# Changing a nanobody against a Lysinibacillus DUF2441 protein

The target is a DUF2441 domain-containing protein from Lysinibacillus.

Target sequence: MNRVRNRKFLHVNKIDSKNNKLLNVGEKIKFGDDFNPYRNSYEYGNVSLEDNVGSLIKAVTLYWHFTLETIFEEERIKINPELPSRLKCIWLTDKECLSYWYKQLSQADVKLQTVELDVTGKILKCDAHWVELQPSPLELVRENAQQYWNGVIKCEYKIEYLFEGNIEVSSIFQ

Starting nanobody, numbered sequentially along the chain: DVQLQASGGGSVQAGGSLRLSCVASQNISIFVTMGWYRQVPGSQRERVALINNYGTWYAGSVEGRFTISRDNAKNSIYLQMNNLKPEDSAVYYCRAYRRRDYWGQGTQVTVSS

Here is the predicted structure of the unmutated complex.
């Protein structure tokens, strides 16, 4: 985990009509004080259970991801609570990992915006390999969380940066 | 059960150096993280430095002056403290985390003006 000043990183901004807005050059935002939109989707999002398998699968998947994130946050606090939190951060990427993350975030009905940010604050280089876990015993989730928070890199193309601090949009792509 | 023994504290004038040691009763490679904390009477313990198999972390107030290291063969971690200041005076505790916390009994560091 490092502090950075006036460093440039990339970010794939997921635009939806409710929570995330289009970013513009010169825009300045601070992350780390409040929960981010990702975490707020679990707090305020509606889960609709209908009498069909698809609806049930969506609900189970949501609660599995919520369980993962809860355990990851618990382990962060035990290991070092000064590390950027997945619940308060903005995710950054670099040129080497951009195409992977753009693809992972691409979905029907989802608009993406790739921006370059000038960032000053706390940053942690992490490997998303550890978070990409199928439903498993919770002990295995904790072991993966421990690898993640200790910065163990296993899949260099899945690197993500957790950032808390000040950002300024310096460029917008496509 | 895991036992941690911290040592190497003492009195030194401002600008001086000290090296703390923490010896574990078990192979330290099993711990998710180890580190040094400090406490003055009436305050909460403060994180000073952490170490694992892959990297280190330092509090802003000590970065550049303190260095944490480990020696797996001796089951030990160390804290090299340079350019000491009076505000560094505290009882220093070593910590090891694996499923639960293990704490050493502490070693006093006193820095005089």
């Amino acid at each position: 985990m490092n502090r950075v000043r006036n460093r440039k990183f990339l970010h794939v901004n997921k635009i939806d009509s409710k929570n995330n807005k289009l970013l513009n050059v010169g825009e300045k935002i601070k992350f780390g004080d409040d929960f981010n939109p990702y975490r707020n989707s679990y707090e305020y999002g509606n889960v609709s259970l209908e009498d069909n398998v698809g609806s049930l699968i969506k609900a189970v998947t949501l609660y599995w991801h919520f369980t993962l994130e809860t355990i990851f946050e618990e382990e962060r606090i035990k290991i070092n609570p000064e590390l950027p939190s997945r619940l308060k951060c903005i995710w950054l990427t670099d040129k080497e990992c951009l195409s992977y993350w753009y693809k992972q975030l691409s979905q029907a009905d989802v608009k993406l915006q790739t921006v370059e940010l000038d960032v000053t604050g706390k940053i942690l280089k992490c490997d998303a390999h550890w978070v990409e876990l199928q439903p498993s015993p919770l002990e295995l989730v904790r072991e993966n969380a421990q690898q993640y928070w200790n910065g163990v890199i296993k899949c260099e193309y899945k690197i993500e940066y957790l950032f808390e601090g000040n950002i300024e949009v310096s460029s917008i792509f496509q | 059960d895991v036992q941690l023994q911290a040592s190497g504290g003492g009195s030194v004038q401002a600008g001086g150096s000290l090296r703390l040691s923490c010896v574990a009763s078990q192979n330290i490679s099993i711990f998710v993280t180890m580190g040094w904390y400090r406490q003055v009477p009436g305050s909460q313990r403060e994180r000073v430095a952490l170490i694992n198999n892959y990297g280190t972390w330092y509090a802003g107030s000590v970065e550049g002056r303190f260095t944490i290291s480990r020696d797996n063969a001796k089951n030990s971690i160390y804290l090299q403290m340079n350019n000491l200041k009076p505000e560094d005076s505290a009882v220093y505790y070593c910590r090891a985390y694996r499923r639960r916390d293990y704490w050493g009994q502490g070693t006093q560091v006193t820095v005089s003006s």

Every structure and every shift in binding described here is a computational prediction, unconfirmed by measurement.

## W57Y

Can tyrosine stand in for the binder's Trp57, in CDR2? The variant is predicted to bind worse. Tryptophan lies against the target's Met1, Asn80 and Glu82, while the smaller ring loses Asn80, probably covering too little of this surface. The binder's Val32 and Asn52 also give up contacts with target Asn150, though its Arg98 gains a backbone hydrogen bond to target Gln146.

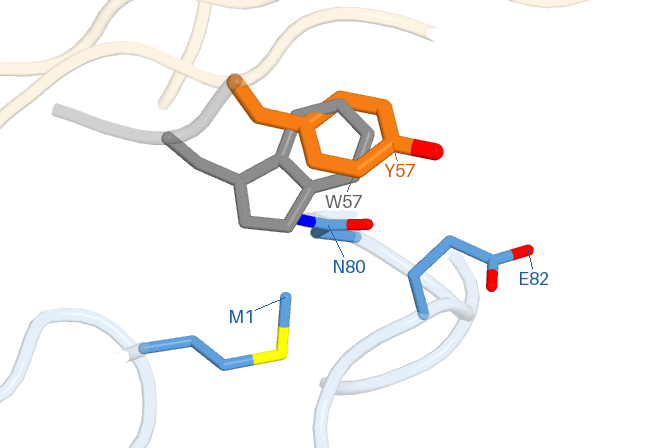
W57Y beside target Met1, Asn80 and Glu82, with the old side chain gray, the new one orange and target residues blue. Only one of the repeated predictions is pictured each time, with dashes for its possible hydrogen bonds; the text goes by what most predictions agree on, which may be fewer bonds.

## Y54N + Y97I

What if asparagine replaces Tyr54 in CDR2 and isoleucine replaces Tyr97 in CDR3? The result is a large predicted loss, with no reliable pose. Tyr54 had touched target Val152, while Tyr97 hydrogen-bonded to target Glu75 and rested on Lys78 and Ile79. Isoleucine cannot make that bond, but the changes cannot be judged separately here.

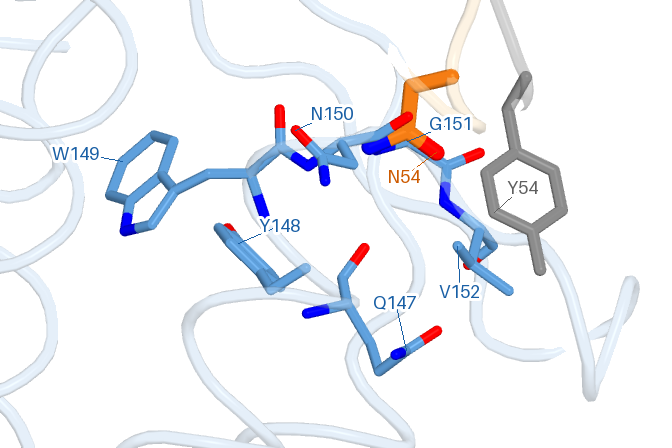
Y54N overlaid on the earlier pose, near target Asn150, Gly151 and Val152.

## T33S

Does Thr33 in CDR1 need its methyl group? With serine, predicted binding is about the same. Ser33 still touches target Ile79 and adds a hydrogen bond to its backbone. Losses around the binder's Val32 and Trp57 may offset that, so threonine stays.

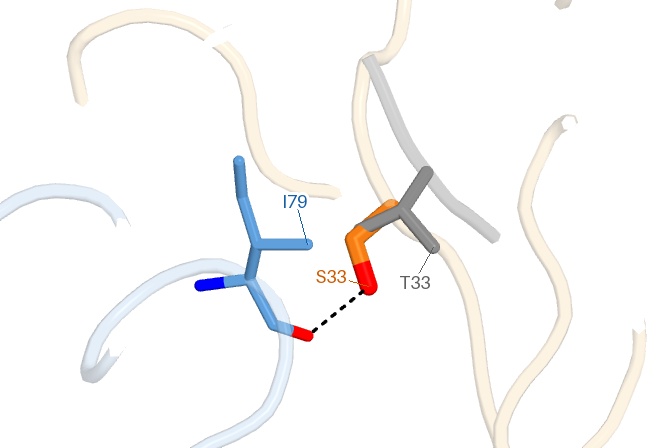
T33S next to target Ile79.

## I28L + Y54N

How does Asn54 fare alongside leucine at position 28 in CDR1? This pair is predicted to bind better and becomes the best design so far. Neither residue at 28 makes steady contact with the target. Asn54 trades tyrosine's contact with target Val152 for packing against Asn150 and a hydrogen bond to its backbone. A short amide plausibly suits that backbone, though this trial alone cannot assign the credit.

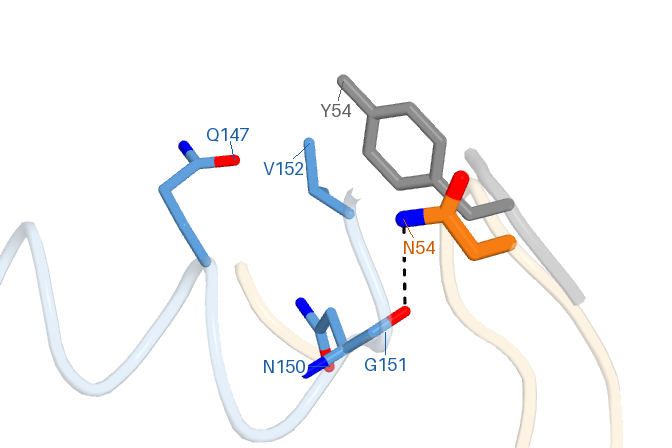
Y54N near target Gln147, Asn150, Gly151 and Val152.

## T33Y + N54Y

What about tyrosines at both 33 and 54? By the model, this variant is far less likely to bind, and no dependable pose emerges. Thr33 had sat against target Ile79, where a large ring may not fit, but Asn54 and its bond to the target backbone are removed too.

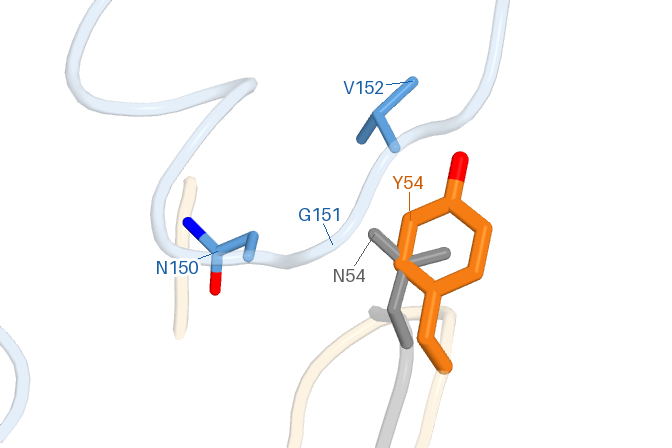
N54Y near target Asn150, Gly151 and Val152.

## Y97R

Could arginine take over from the binder's Tyr97, beside the acidic target Glu75? It is predicted to bind much worse, and the complex cannot be placed with confidence. Arginine might pair with glutamate, but it lacks the ring that lay on target Lys78 and Ile79, and it could be repelled by that lysine.

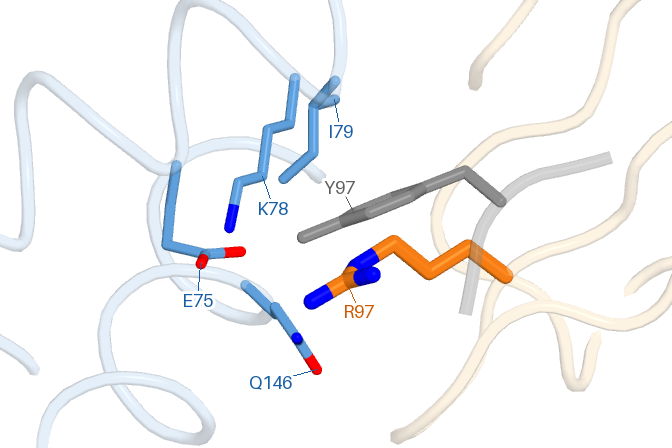
Y97R among target Glu75, Lys78, Ile79 and Gln146.

## R95A

What happens when Arg95 in CDR3 is cut back to alanine? A large predicted loss follows. Arginine reached the backbone of target Lys78 with a hydrogen bond, whereas alanine makes no lasting contact. New hydrogen bonds appear elsewhere, but the binder's Arg47 loses its salt bridge to target Glu82, Leu50 leaves target Asn80, and Val32 loses its bond to target Asn150. Arg95 may therefore help set how the whole binder sits.

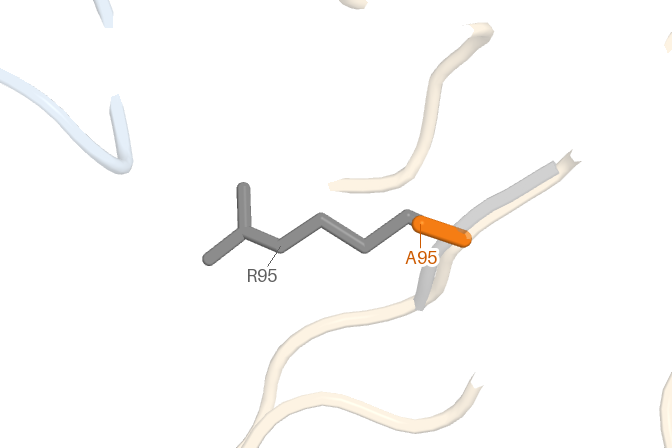
R95A with the old binder overlaid on the new pose, and no target residue near enough to draw.

## N54L + Y97L

Can leucines serve at binder positions 54 and 97? The pair is predicted to bind far worse. Leu54 touches target Leu124 and Asn150, and Leu97 still meets Lys78 and Ile79, but the hydrogen bonds at both positions vanish. The binder's Val32 and Asn52 lose theirs to Asn150 as well. Nonpolar contact seems a poor substitute for these bonds.

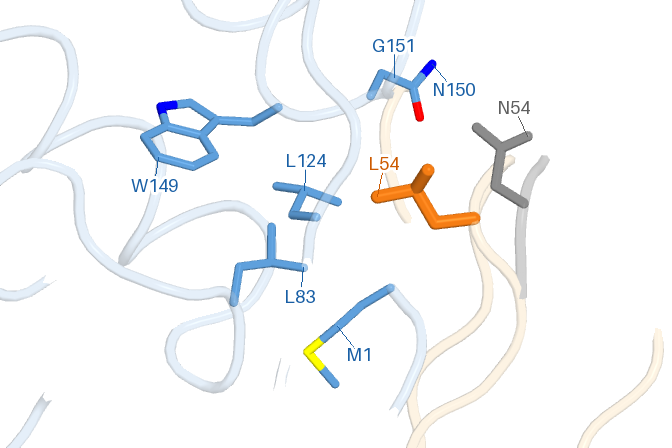
N54L with the old binder overlaid on the new pose, near target Leu124, Trp149 and Asn150.

## V32P

How does proline do in place of Val32 in CDR1? The model makes it much less likely to bind. Valine fits against target Ile79 and Gln146, and its backbone hydrogen-bonds to Asn150. Proline, which has no backbone NH and restricts loop shape, only grazes Gln146 and Asn150. The binder's Thr33 picks up a bond to Asn150, while Asn54 loses its own.

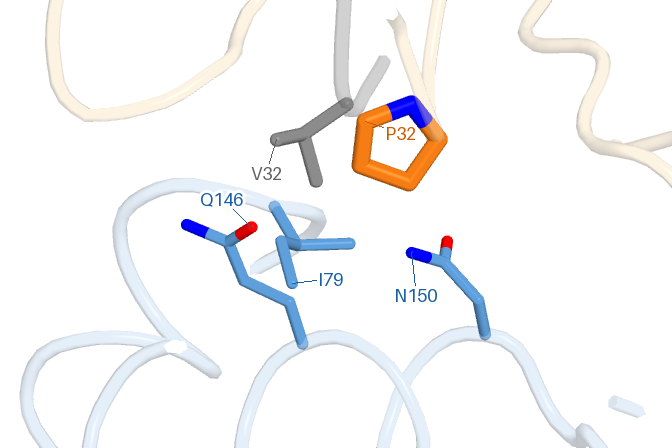
V32P facing target Ile79, Gln146 and Asn150.

## N54Y

What if only position 54 returns to tyrosine? That is a predicted loss. The ring again touches target Val152, giving up the hydrogen bond to the Asn150 backbone. With Leu28 held constant, this isolates a benefit of Asn54, and suggests that Y97I was the trouble in the earlier Y54N + Y97I pair.

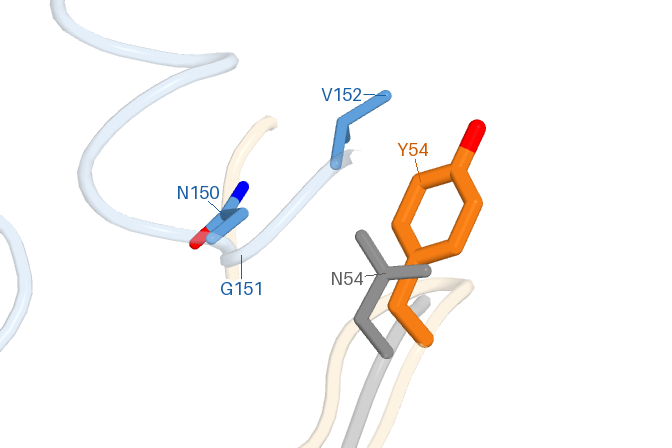
N54Y beside target Asn150, Gly151 and Val152.

## T33V

And if the binder's Thr33 becomes valine? It is predicted to bind better, and the change joins Leu28 and Asn54 in the best design so far. Both side chains touch target Ile79, so the contacts alone don't explain it. Valine keeps threonine's shape but swaps the hydroxyl for a methyl, probably a better match for a hydrophobic neighbor.

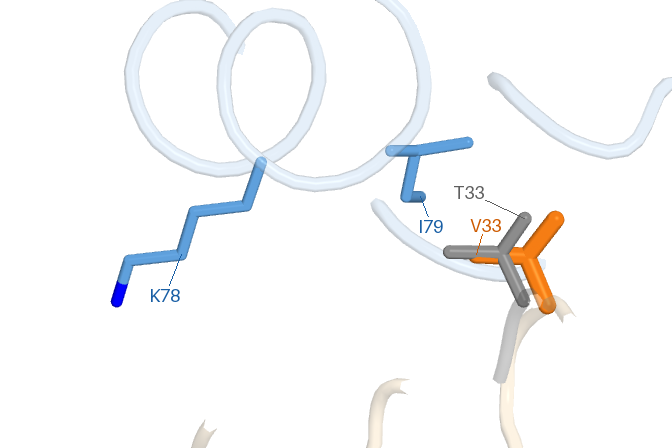
T33V beside target Lys78 and Ile79.

## W57Y

How does Tyr57 fare with Leu28, Val33 and Asn54 in place? Again the variant is predicted to bind worse. Tyrosine keeps target Met1 and Glu82 but misses Asn80, even though the binder's Arg47 now hydrogen-bonds to that residue. The repeat supports a preference for the broader ring.

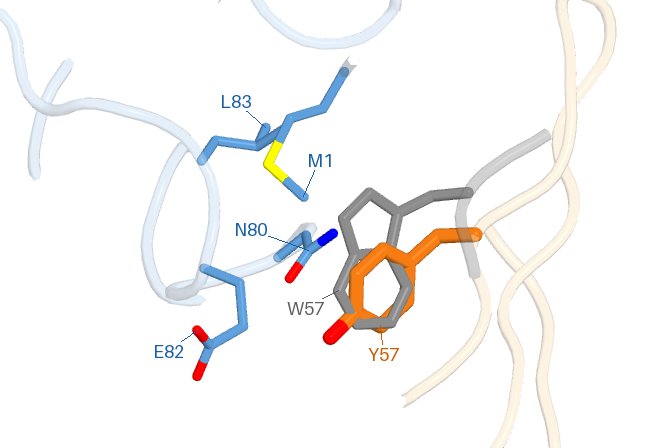
W57Y near target Met1, Asn80, Glu82 and Leu83.

## N52Q

What does lengthening Asn52 in CDR2 to glutamine do? Predicted binding is essentially unchanged, so asparagine stays. Glutamine keeps a hydrogen bond to target Asn150, adds one to the Trp149 backbone, and packs against Ile79 instead of Asn150. Either amide seems to serve, and the added bond brings no clear gain.

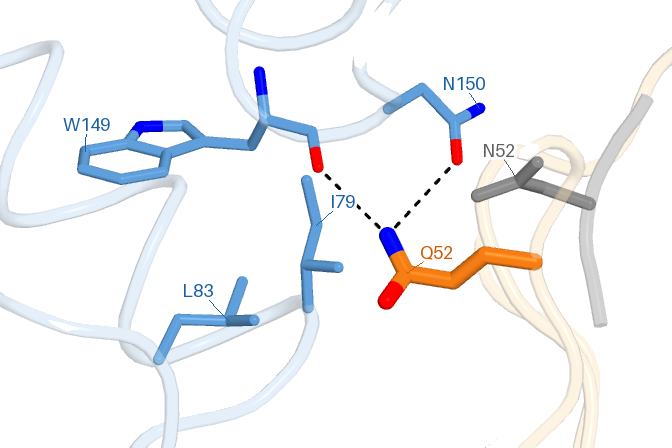
N52Q among target Ile79, Leu83, Trp149 and Asn150.

## V32I + Y97Q

What comes of isoleucine at binder position 32 with glutamine at 97? Binding is far less likely by the model, which finds no trustworthy pose. Val32 and Tyr97 had both leaned on target Ile79. Glutamine can hydrogen-bond but lacks tyrosine's flat face, and isoleucine adds bulk. Either change could contribute.

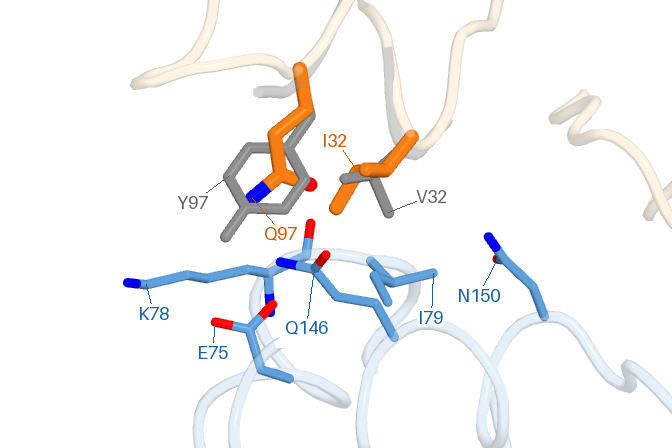
V32I + Y97Q overlaid on the earlier pose, with target Glu75, Lys78, Ile79, Gln146 and Asn150.

## N52Y + Y97N

Can the binder's Asn52 and Tyr97 exchange side chains? The predicted loss is large, with no convincing pose. The swap removes an amide bonded to target Asn150 and the ring spanning target Glu75, Lys78 and Ile79. Since changing 97 alone has already brought a large loss, this says little about Tyr52.

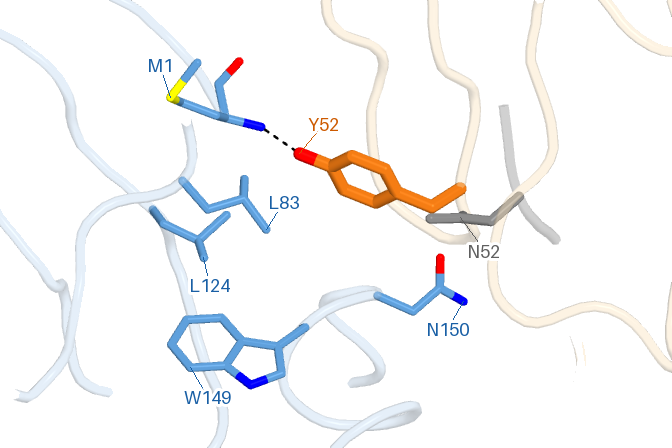
N52Y near target Met1, Leu83, Leu124, Trp149 and Asn150.

## N52D + Y58H

What about aspartate at 52 and histidine at 58, both in CDR2? This variant is predicted to bind much worse, and its pose is uncertain. Tyr58 had only brushed target Met1, while Asn52 bonded to target Asn150. Aspartate adds a charge and cannot donate a side-chain hydrogen bond, making it a plausible cause, though neither change is tested alone.

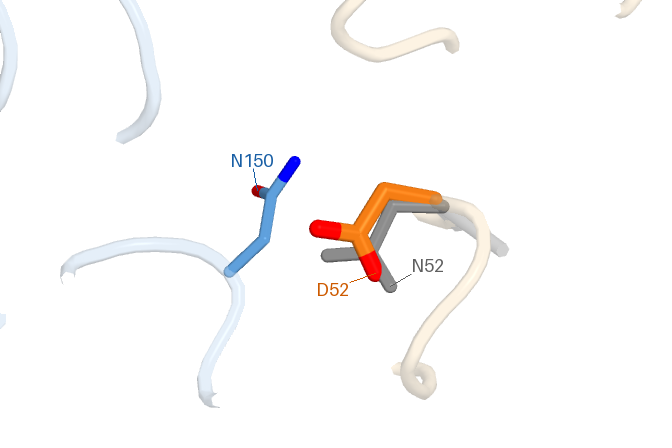
N52D overlaid on the earlier pose, beside target Asn150.

## What this target wants

The best design overall carries I28L + T33V + Y54N. It is predicted to bind far better than the start, with a moderately confident interface.

Final sequence: DVQLQASGGGSVQAGGSLRLSCVASQNLSIFVVMGWYRQVPGSQRERVALINNNGTWYAGSVEGRFTISRDNAKNSIYLQMNNLKPEDSAVYYCRAYRRRDYWGQGTQVTVSS

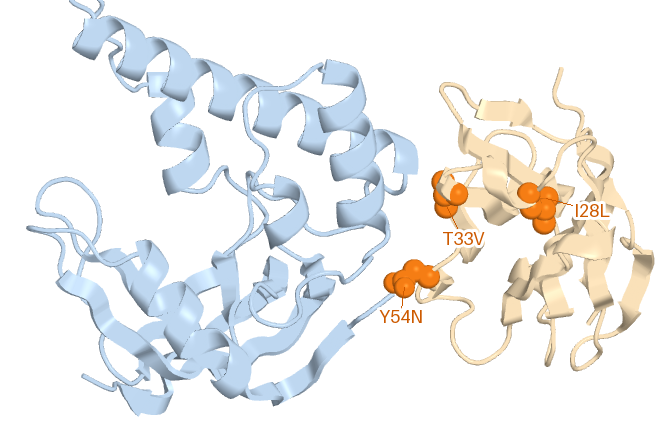
The final complex, with the target pale blue, the binder pale orange and side chains that differ from the start as orange spheres.

Around the target's helical Lys78 and Ile79, the predictions favor compact hydrophobic valines at binder positions 32 and 33, the long reach of Arg95 to the backbone, and Tyr97, which combines ring packing with a hydrogen bond to Glu75.

Near target Asn150, they favor neutral amides: asparagine or glutamine at 52, and asparagine at 54, which in the final model bonds to the backbone of Asn150 and Gly151 and touches Val152. Against the target's Met1 and its Asn80 to Glu82 loop, they favor the broad ring of Trp57. The binder's Leu50 and framework Arg47, salt-bridged to Glu82, also meet that loop but are never varied. Leu28 has no demonstrated benefit of its own.

The predictions argue against proline at 32, alanine at 95, and tyrosine at 54 or 57. Every variant that replaces Tyr97 is predicted to bind far worse, though only arginine is tried alone. Tyrosine at 33 and aspartate at 52 deserve caution, on evidence from paired changes only.